Nanobody variants against 3-hydroxymyristoyl-(acyl carrier protein) dehydratase

The target is 3-hydroxymyristoyl-(acyl carrier protein) dehydratase, with the sequence: MHIKDTLPHRYPFLMIDKVTNVKQGESVTGYKLITNNEWFINDSQKHMPHMLIVEALAQLSAFVHISDSDGLGFLSSLDGVTFHEKAYPGDKLNLHYELTRNRRGFVLGKGTATVNNQPIVTIEKLLIYQTE

The starting nanobody, numbered sequentially along its chain, is: EVQLVESGGGLVQPGGSLRLSCAASGFPFSFTLMSWVRQAPGKGLEWVATIEPKGDIKDYVDSVKGRFTISRDNAKKSLYLQMNSLRAEDTAVYYCARFDWSKKYKMYRGQGTLVTVSS

Here is the predicted structure of the unmutated complex.
């Protein structure tokens, strides 16, 4: 058994600790508790990478649409992405996704991530293609 | 089957440069957020850089900002890492990685390519 090749490759990579509210077809809210034990936190990286927060928002968006398939989603495009403040170990990263349009597998929405009501990441347009 | 194959590693002196490549297959590469991650000997996995599908938005670990450039060629289904001004602490196995955007939440990576920075 090759632990190196197995552990990183097979580890579930959920960037969300809890989904707290789902309004089907409208919005979803959740959070991540950032710890010192995160794989992306070390001496070289003292905050959660903003692009991994973008990934968390994309993961969250999958909960807004009900599909007969396994819910496979592909990030089609990102627009209006702003990296604001940084989120650190000890922070509760609040995540919100709001659907604006859903047509034939293309799901367009807005994403926000905050800590104590301070913006960390905002995304004006997050477009997902979701298989049926 | 998802496949990611890294190449371009080698031995280089401090201050030198290397360009890593990653050939991707088995998934819609041009719709996928791609990352480089690395693992130094005896250390845990470290995030290095991430690039969004269009290649316009990029983010880097603080220790490599200004020295490393992530890029992609969607037509060739290839991911790149240009590493300049290399330091001994950059010594690691470098992996090309992607996340599954579905509810399965899996990370995929290749077997890696070794970069050694030594006098």

All structures here are computed rather than measured, so every effect on binding is a prediction.

The first mutant, W101Y in the binder's CDR3, is predicted to weaken binding. Trp101 lies against target Glu55, Ala58 and Gly73. Tyrosine leaves Glu55, adds target Gln59, Phe74 and Leu75, and makes a backbone hydrogen bond with Gly73, while binder Val61 loses target Ser44. The wider reach looks attractive and does not explain the result. The starting design remains the current lead.

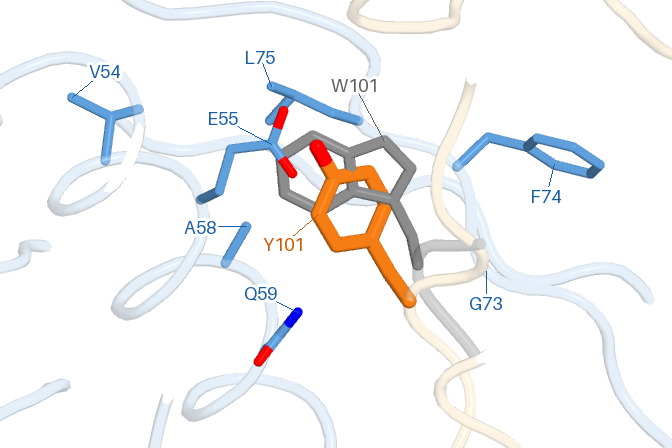
W101Y, with the old side chain gray, the new one orange, and target residues including Glu55, Ala58 and Gly73 blue. Only one of the repeated predictions is pictured each time, with dashes for its possible hydrogen bonds; some don't hold up in repeat predictions, and the text doesn't count them.

Y105G, also in CDR3, is expected to enhance affinity. Tyr105 rests against target Leu14, Gln59 and Phe63 and shares a backbone hydrogen bond with Phe13, whereas glycine only grazes target Pro12 and Leu14. The ring may cost more to accommodate than its contacts repay, or glycine may let the loop bend more comfortably. This mutant becomes the current lead.

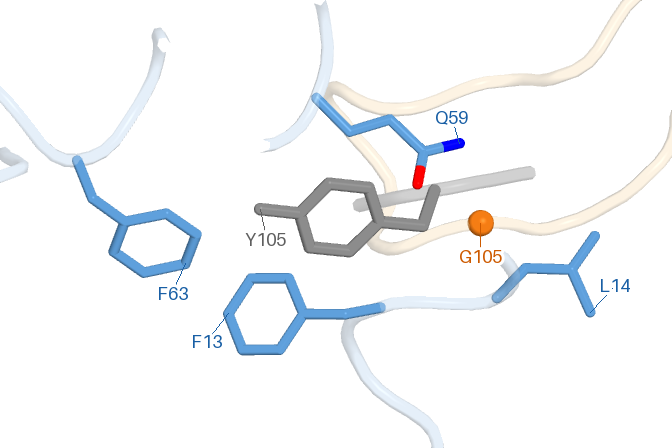
Y105G beside target Phe13, Leu14, Gln59 and Phe63.

With W101I and K104N added together in CDR3, predicted affinity is higher. In the current lead, Trp101 touches target Gln59 and Gly73. The compact isoleucine meets a largely nonpolar patch of target Ala58, Gly73, Phe74 and Leu75, and its backbone bonds with Gly73. Asn104, like the lysine it replaces, only skims the target, while binder Lys103 gains target Ala62 and Phe63. A better hydrophobic fit is plausible, but neither change can take the credit alone. Both are carried forward.

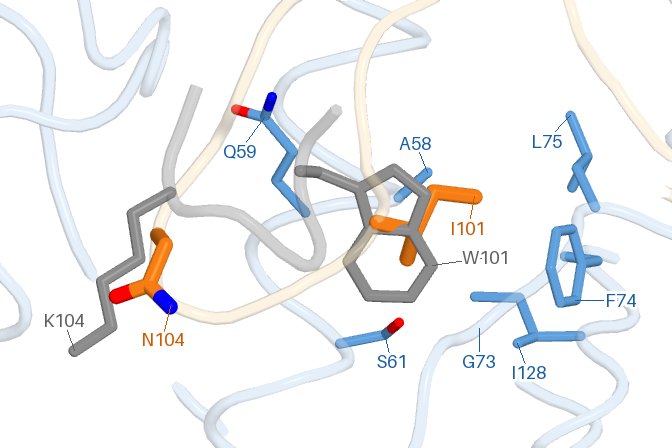
W101I and K104N with target Ala58, Gly73, Phe74 and Leu75.

Combining P53V in CDR2 with G105Y in CDR3 is predicted to weaken binding greatly. Valine keeps the proline's contact with target Leu75. The restored tyrosine reaches target Leu14 and Gln59 but lacks the backbone hydrogen bond that Gly105 now makes with target Phe13. This agrees with the earlier preference for glycine, although losing proline's rigidity could also matter. Neither change is kept.

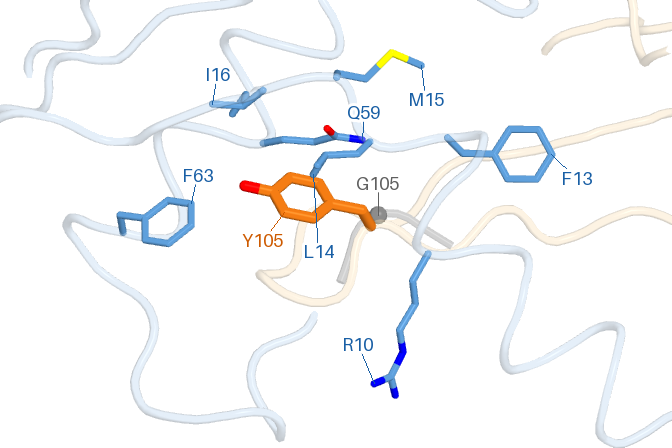
G105Y among target Phe13, Leu14, Gln59 and Phe63.

The CDR1 pair P28E and T32I is expected to reduce affinity. Pro28 sits against target Phe74, whereas glutamate finds no lasting partner. Ile32 meets that same ring, which Thr32 only brushes. A charged group is a poor substitute for proline's nonpolar surface, and the isoleucine may fail to compensate, though the two effects cannot be separated. The current lead stands.

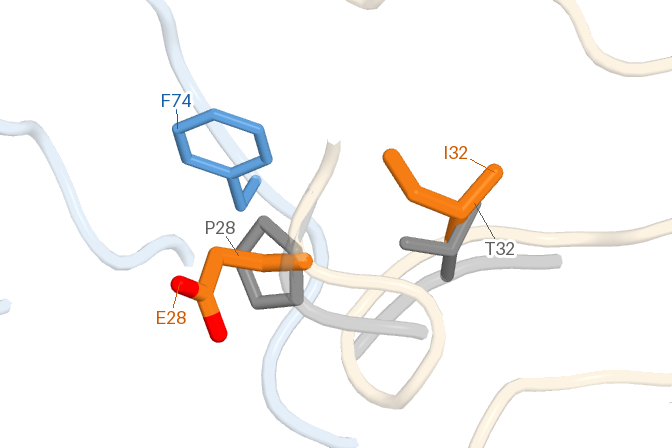
P28E and T32I around target Phe74.

E52S in CDR2 is predicted to strengthen binding. Both glutamate and serine make only glancing contact with target Met51 and Leu78. Elsewhere, binder Asp59 gains a hydrogen bond to the Met51 backbone, and binder Glu46 meets target Asn42. Shielding a charge from water is costly, so a small neutral residue probably suits these hydrophobic neighbors better. Ser52 joins the current lead.

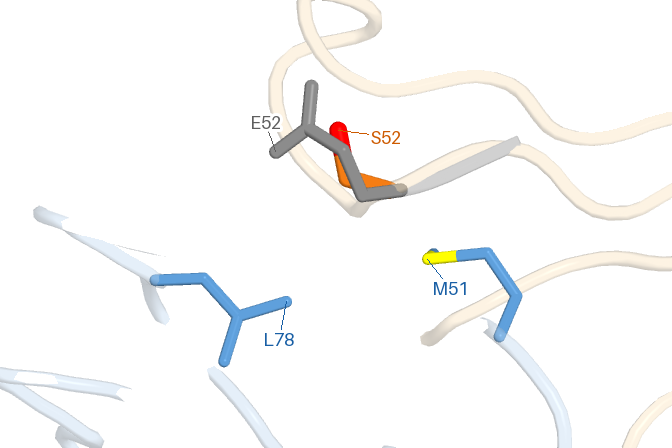
E52S next to target Met51 and Leu78.

For S52R, at the same position, predicted affinity is much lower. Unlike serine, arginine engages the target directly, lying along Leu78, bonding to its backbone and forming a salt bridge with Asp79. However, binder Glu46, Ile57 and Val61 lose target Asn42, Met51 and Ser44, respectively. Making room for the long side chain may disturb the wider interface by more than a salt bridge can repay. Serine stays.

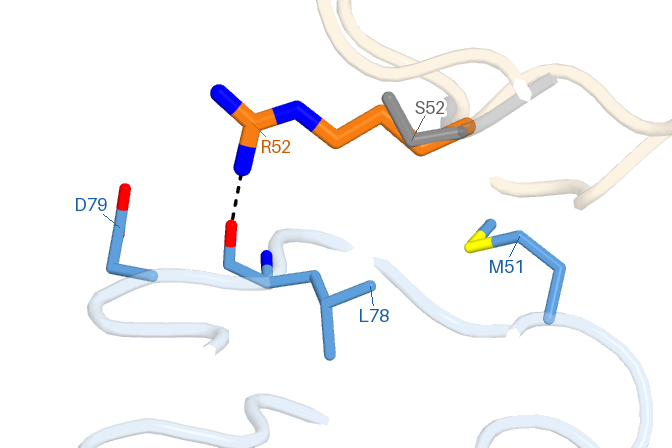
S52R with target Met51, Leu78 and Asp79.

K58L in CDR2 leaves predicted affinity about the same. Lys58 has no consistent target partner, and leucine comes only lightly against target Met51 and Phe83, suggesting a peripheral position. Neighboring binder Asp59 loses its hold on target His50 and Met51, and the contacts do not show why that costs so little. The change is not adopted.

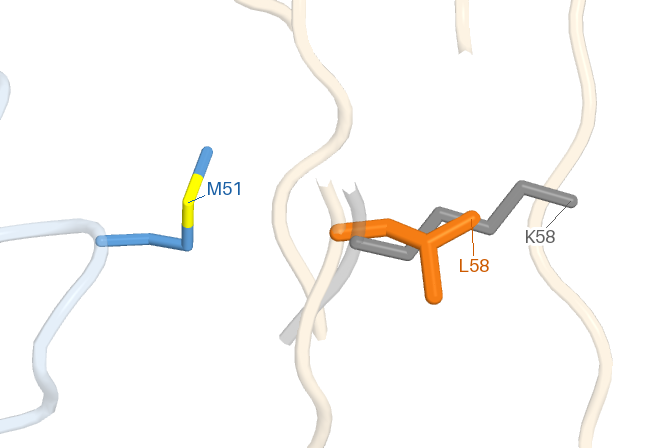
K58L near target Met51.

M107P in CDR3 is expected to reduce affinity. Methionine leans on target Phe13, and proline loses that contact. Binder Ile101 also loses its backbone bond to target Gly73, while binder Phe31 and Asp100 part from target Tyr129 and Leu72. Proline restricts the backbone, so it may reshape the loop as well as remove a hydrophobic contact. Met107 is retained.

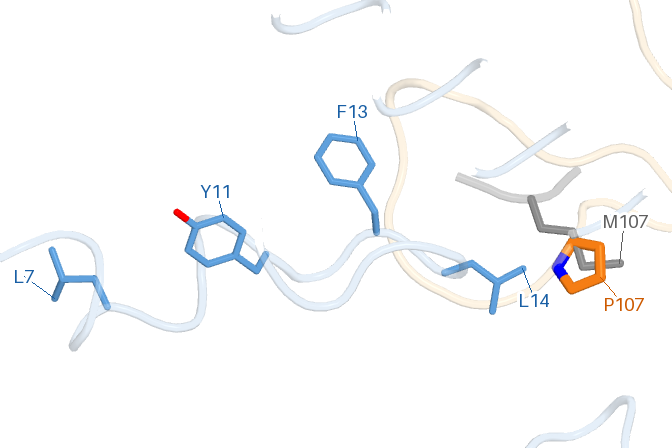
M107P beside target Tyr11, Phe13 and Leu14.

Together, I57L in CDR2 and N104S in CDR3 make little difference to predicted binding. Leu57 keeps the isoleucine's contacts with target Met51 and Val81 and trades Leu78 for Phe83, one hydrophobic partner for another. Ser104 gives up the asparagine's hydrogen bond to the backbone of target Ser69. Both changes may be tolerated, or their effects may cancel. The current lead is unchanged.

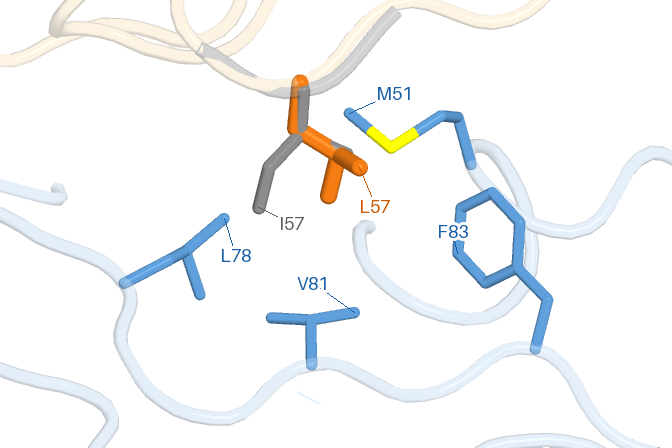
I57L among target Met51, Leu78, Val81 and Phe83.

Predicted affinity is lower when P28E in CDR1 is paired with I101L in CDR3. This time Glu28 keeps the contact with target Phe74. Leucine covers much the same patch as isoleucine but loses target Ile128 and the backbone bond with Gly73, and binder Phe31 loses target Tyr129. Side-chain branching may matter at position 101, but P28E also appears in an earlier unfavorable pair and could be responsible. Both are set aside.

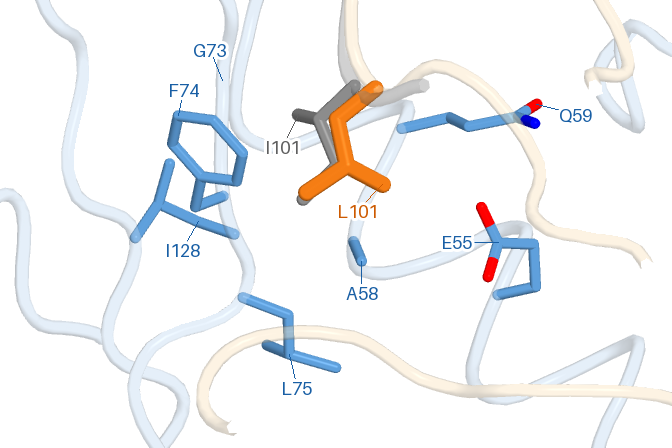
I101L with target Ala58, Gly73, Phe74, Leu75 and Ile128.

S30T in CDR1 is expected to leave affinity essentially unchanged. Serine and threonine both just skirt target Ser76, so the extra methyl group seems to have little to engage or obstruct. Ser30 stays.

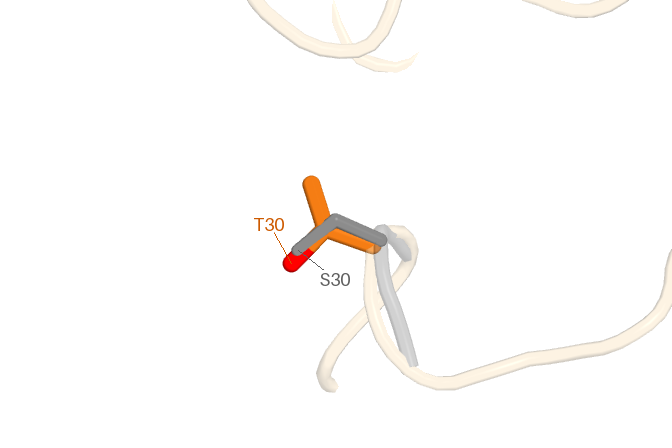
S30T, with no target residue close enough to be drawn.

With F31M, next along CDR1, predicted binding is about the same. Methionine preserves the contacts with target Phe74 and Ser76 and the backbone hydrogen bond with Leu75, though it misses Tyr129. A backbone bond does not require a particular side chain, and a flexible hydrophobic group appears to stand in adequately for the ring. The current lead keeps Phe31.

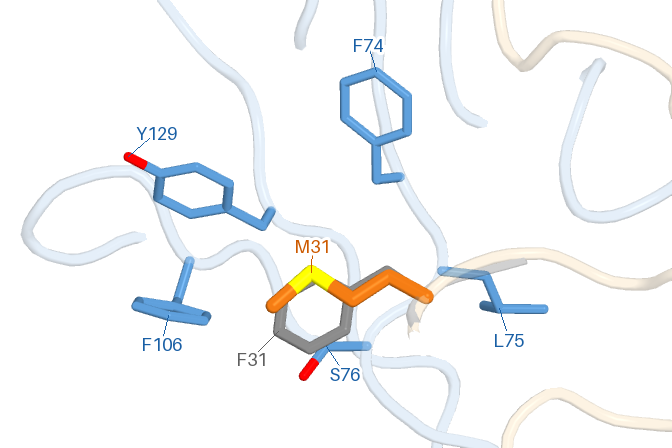
F31M beside target Phe74, Leu75, Ser76 and Tyr129.

T50V in CDR2 is expected to reduce affinity sharply. Both residues touch target Met51, so the direct contact does not explain the drop. The surroundings shift: binder Phe31, Leu33 and Val61 lose target Phe74, Glu55 and Ser44, respectively, while binder Leu33, Met107 and Arg109 gain target Met51, Tyr11 and His9. Valine has a methyl where threonine has a hydroxyl, and that hydroxyl may help hold the binding surface in shape. Thr50 remains.

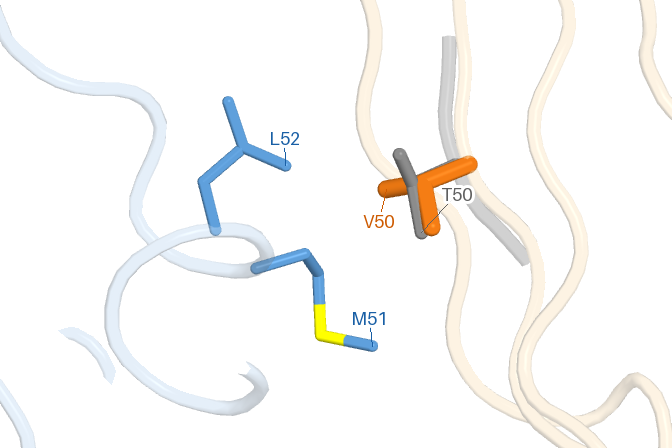
T50V next to target Met51 and Leu52.

D59M in CDR2 with K103W in CDR3 gives much lower predicted affinity. Met59 still contacts target His50, Met51 and Phe83 but lacks the aspartate's hydrogen bonds to the His50 and Met51 backbone. Trp103 keeps target Ala62 and adds Gln130, losing the lysine's contact with Phe63 and its bond to the Ile66 backbone. Both changes trade polar bonds for hydrophobic bulk, and either could account for the loss. Neither is carried forward.

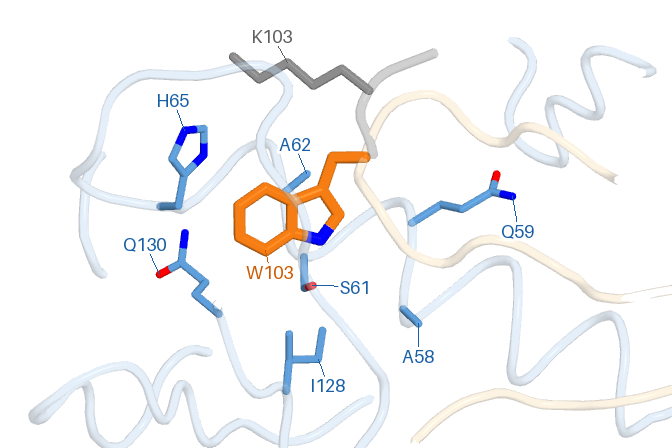
K103W with target Ala62, His65 and Gln130.

The best design overall carries E52S, W101I, K104N and Y105G. Its modeled interface is confident, and its predicted affinity is much higher than that of the start. Its sequence is: EVQLVESGGGLVQPGGSLRLSCAASGFPFSFTLMSWVRQAPGKGLEWVATISPKGDIKDYVDSVKGRFTISRDNAKKSLYLQMNSLRAEDTAVYYCARFDISKNGKMYRGQGTLVTVSS

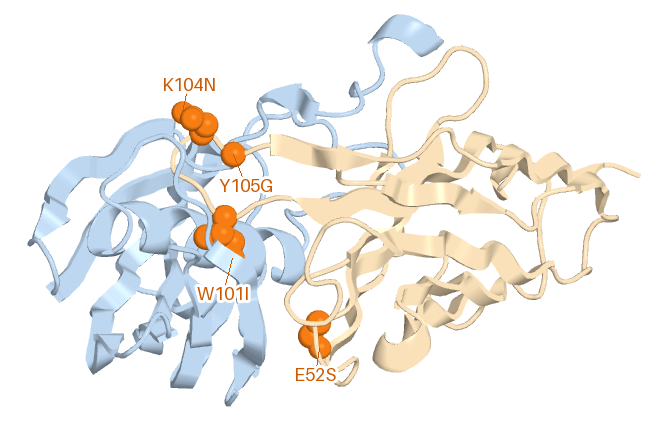
The whole final complex, with the target pale blue, the binder pale orange, and the side chains that differ from the start as orange spheres.

The predictions favor a binder that covers this target's hydrophobic patches while hydrogen bonding to its backbone. Binder Pro28, Phe31, Pro53 and Ile101 gather around target Phe74 and Leu75, with methionine tolerated at 31. Isoleucine is the best-supported choice at 101, although it arrives only with a second change. Binder Thr50 and Ile57 cover target Met51, and binder Phe99 and Met107 meet target Phe13. Framework residues Val37, Leu45 and Trp47, never varied here, surround target Trp39. Polar side chains at binder Asp59, Lys103 and Asn104 reach the target backbone, though some of these bonds can be lost with little predicted effect.

The models also favor small residues in two places: neutral serine at 52 and glycine at 105. They argue against long charged residues at 52, valine at 50, tyrosine at 101 or 105, and proline at 107. On the less direct evidence of paired changes, they disfavor glutamate at 28 and hydrophobic replacement of Asp59 and Lys103 together. An added contact is no guarantee of higher predicted affinity, so judge each one alongside what happens across the rest of the interface.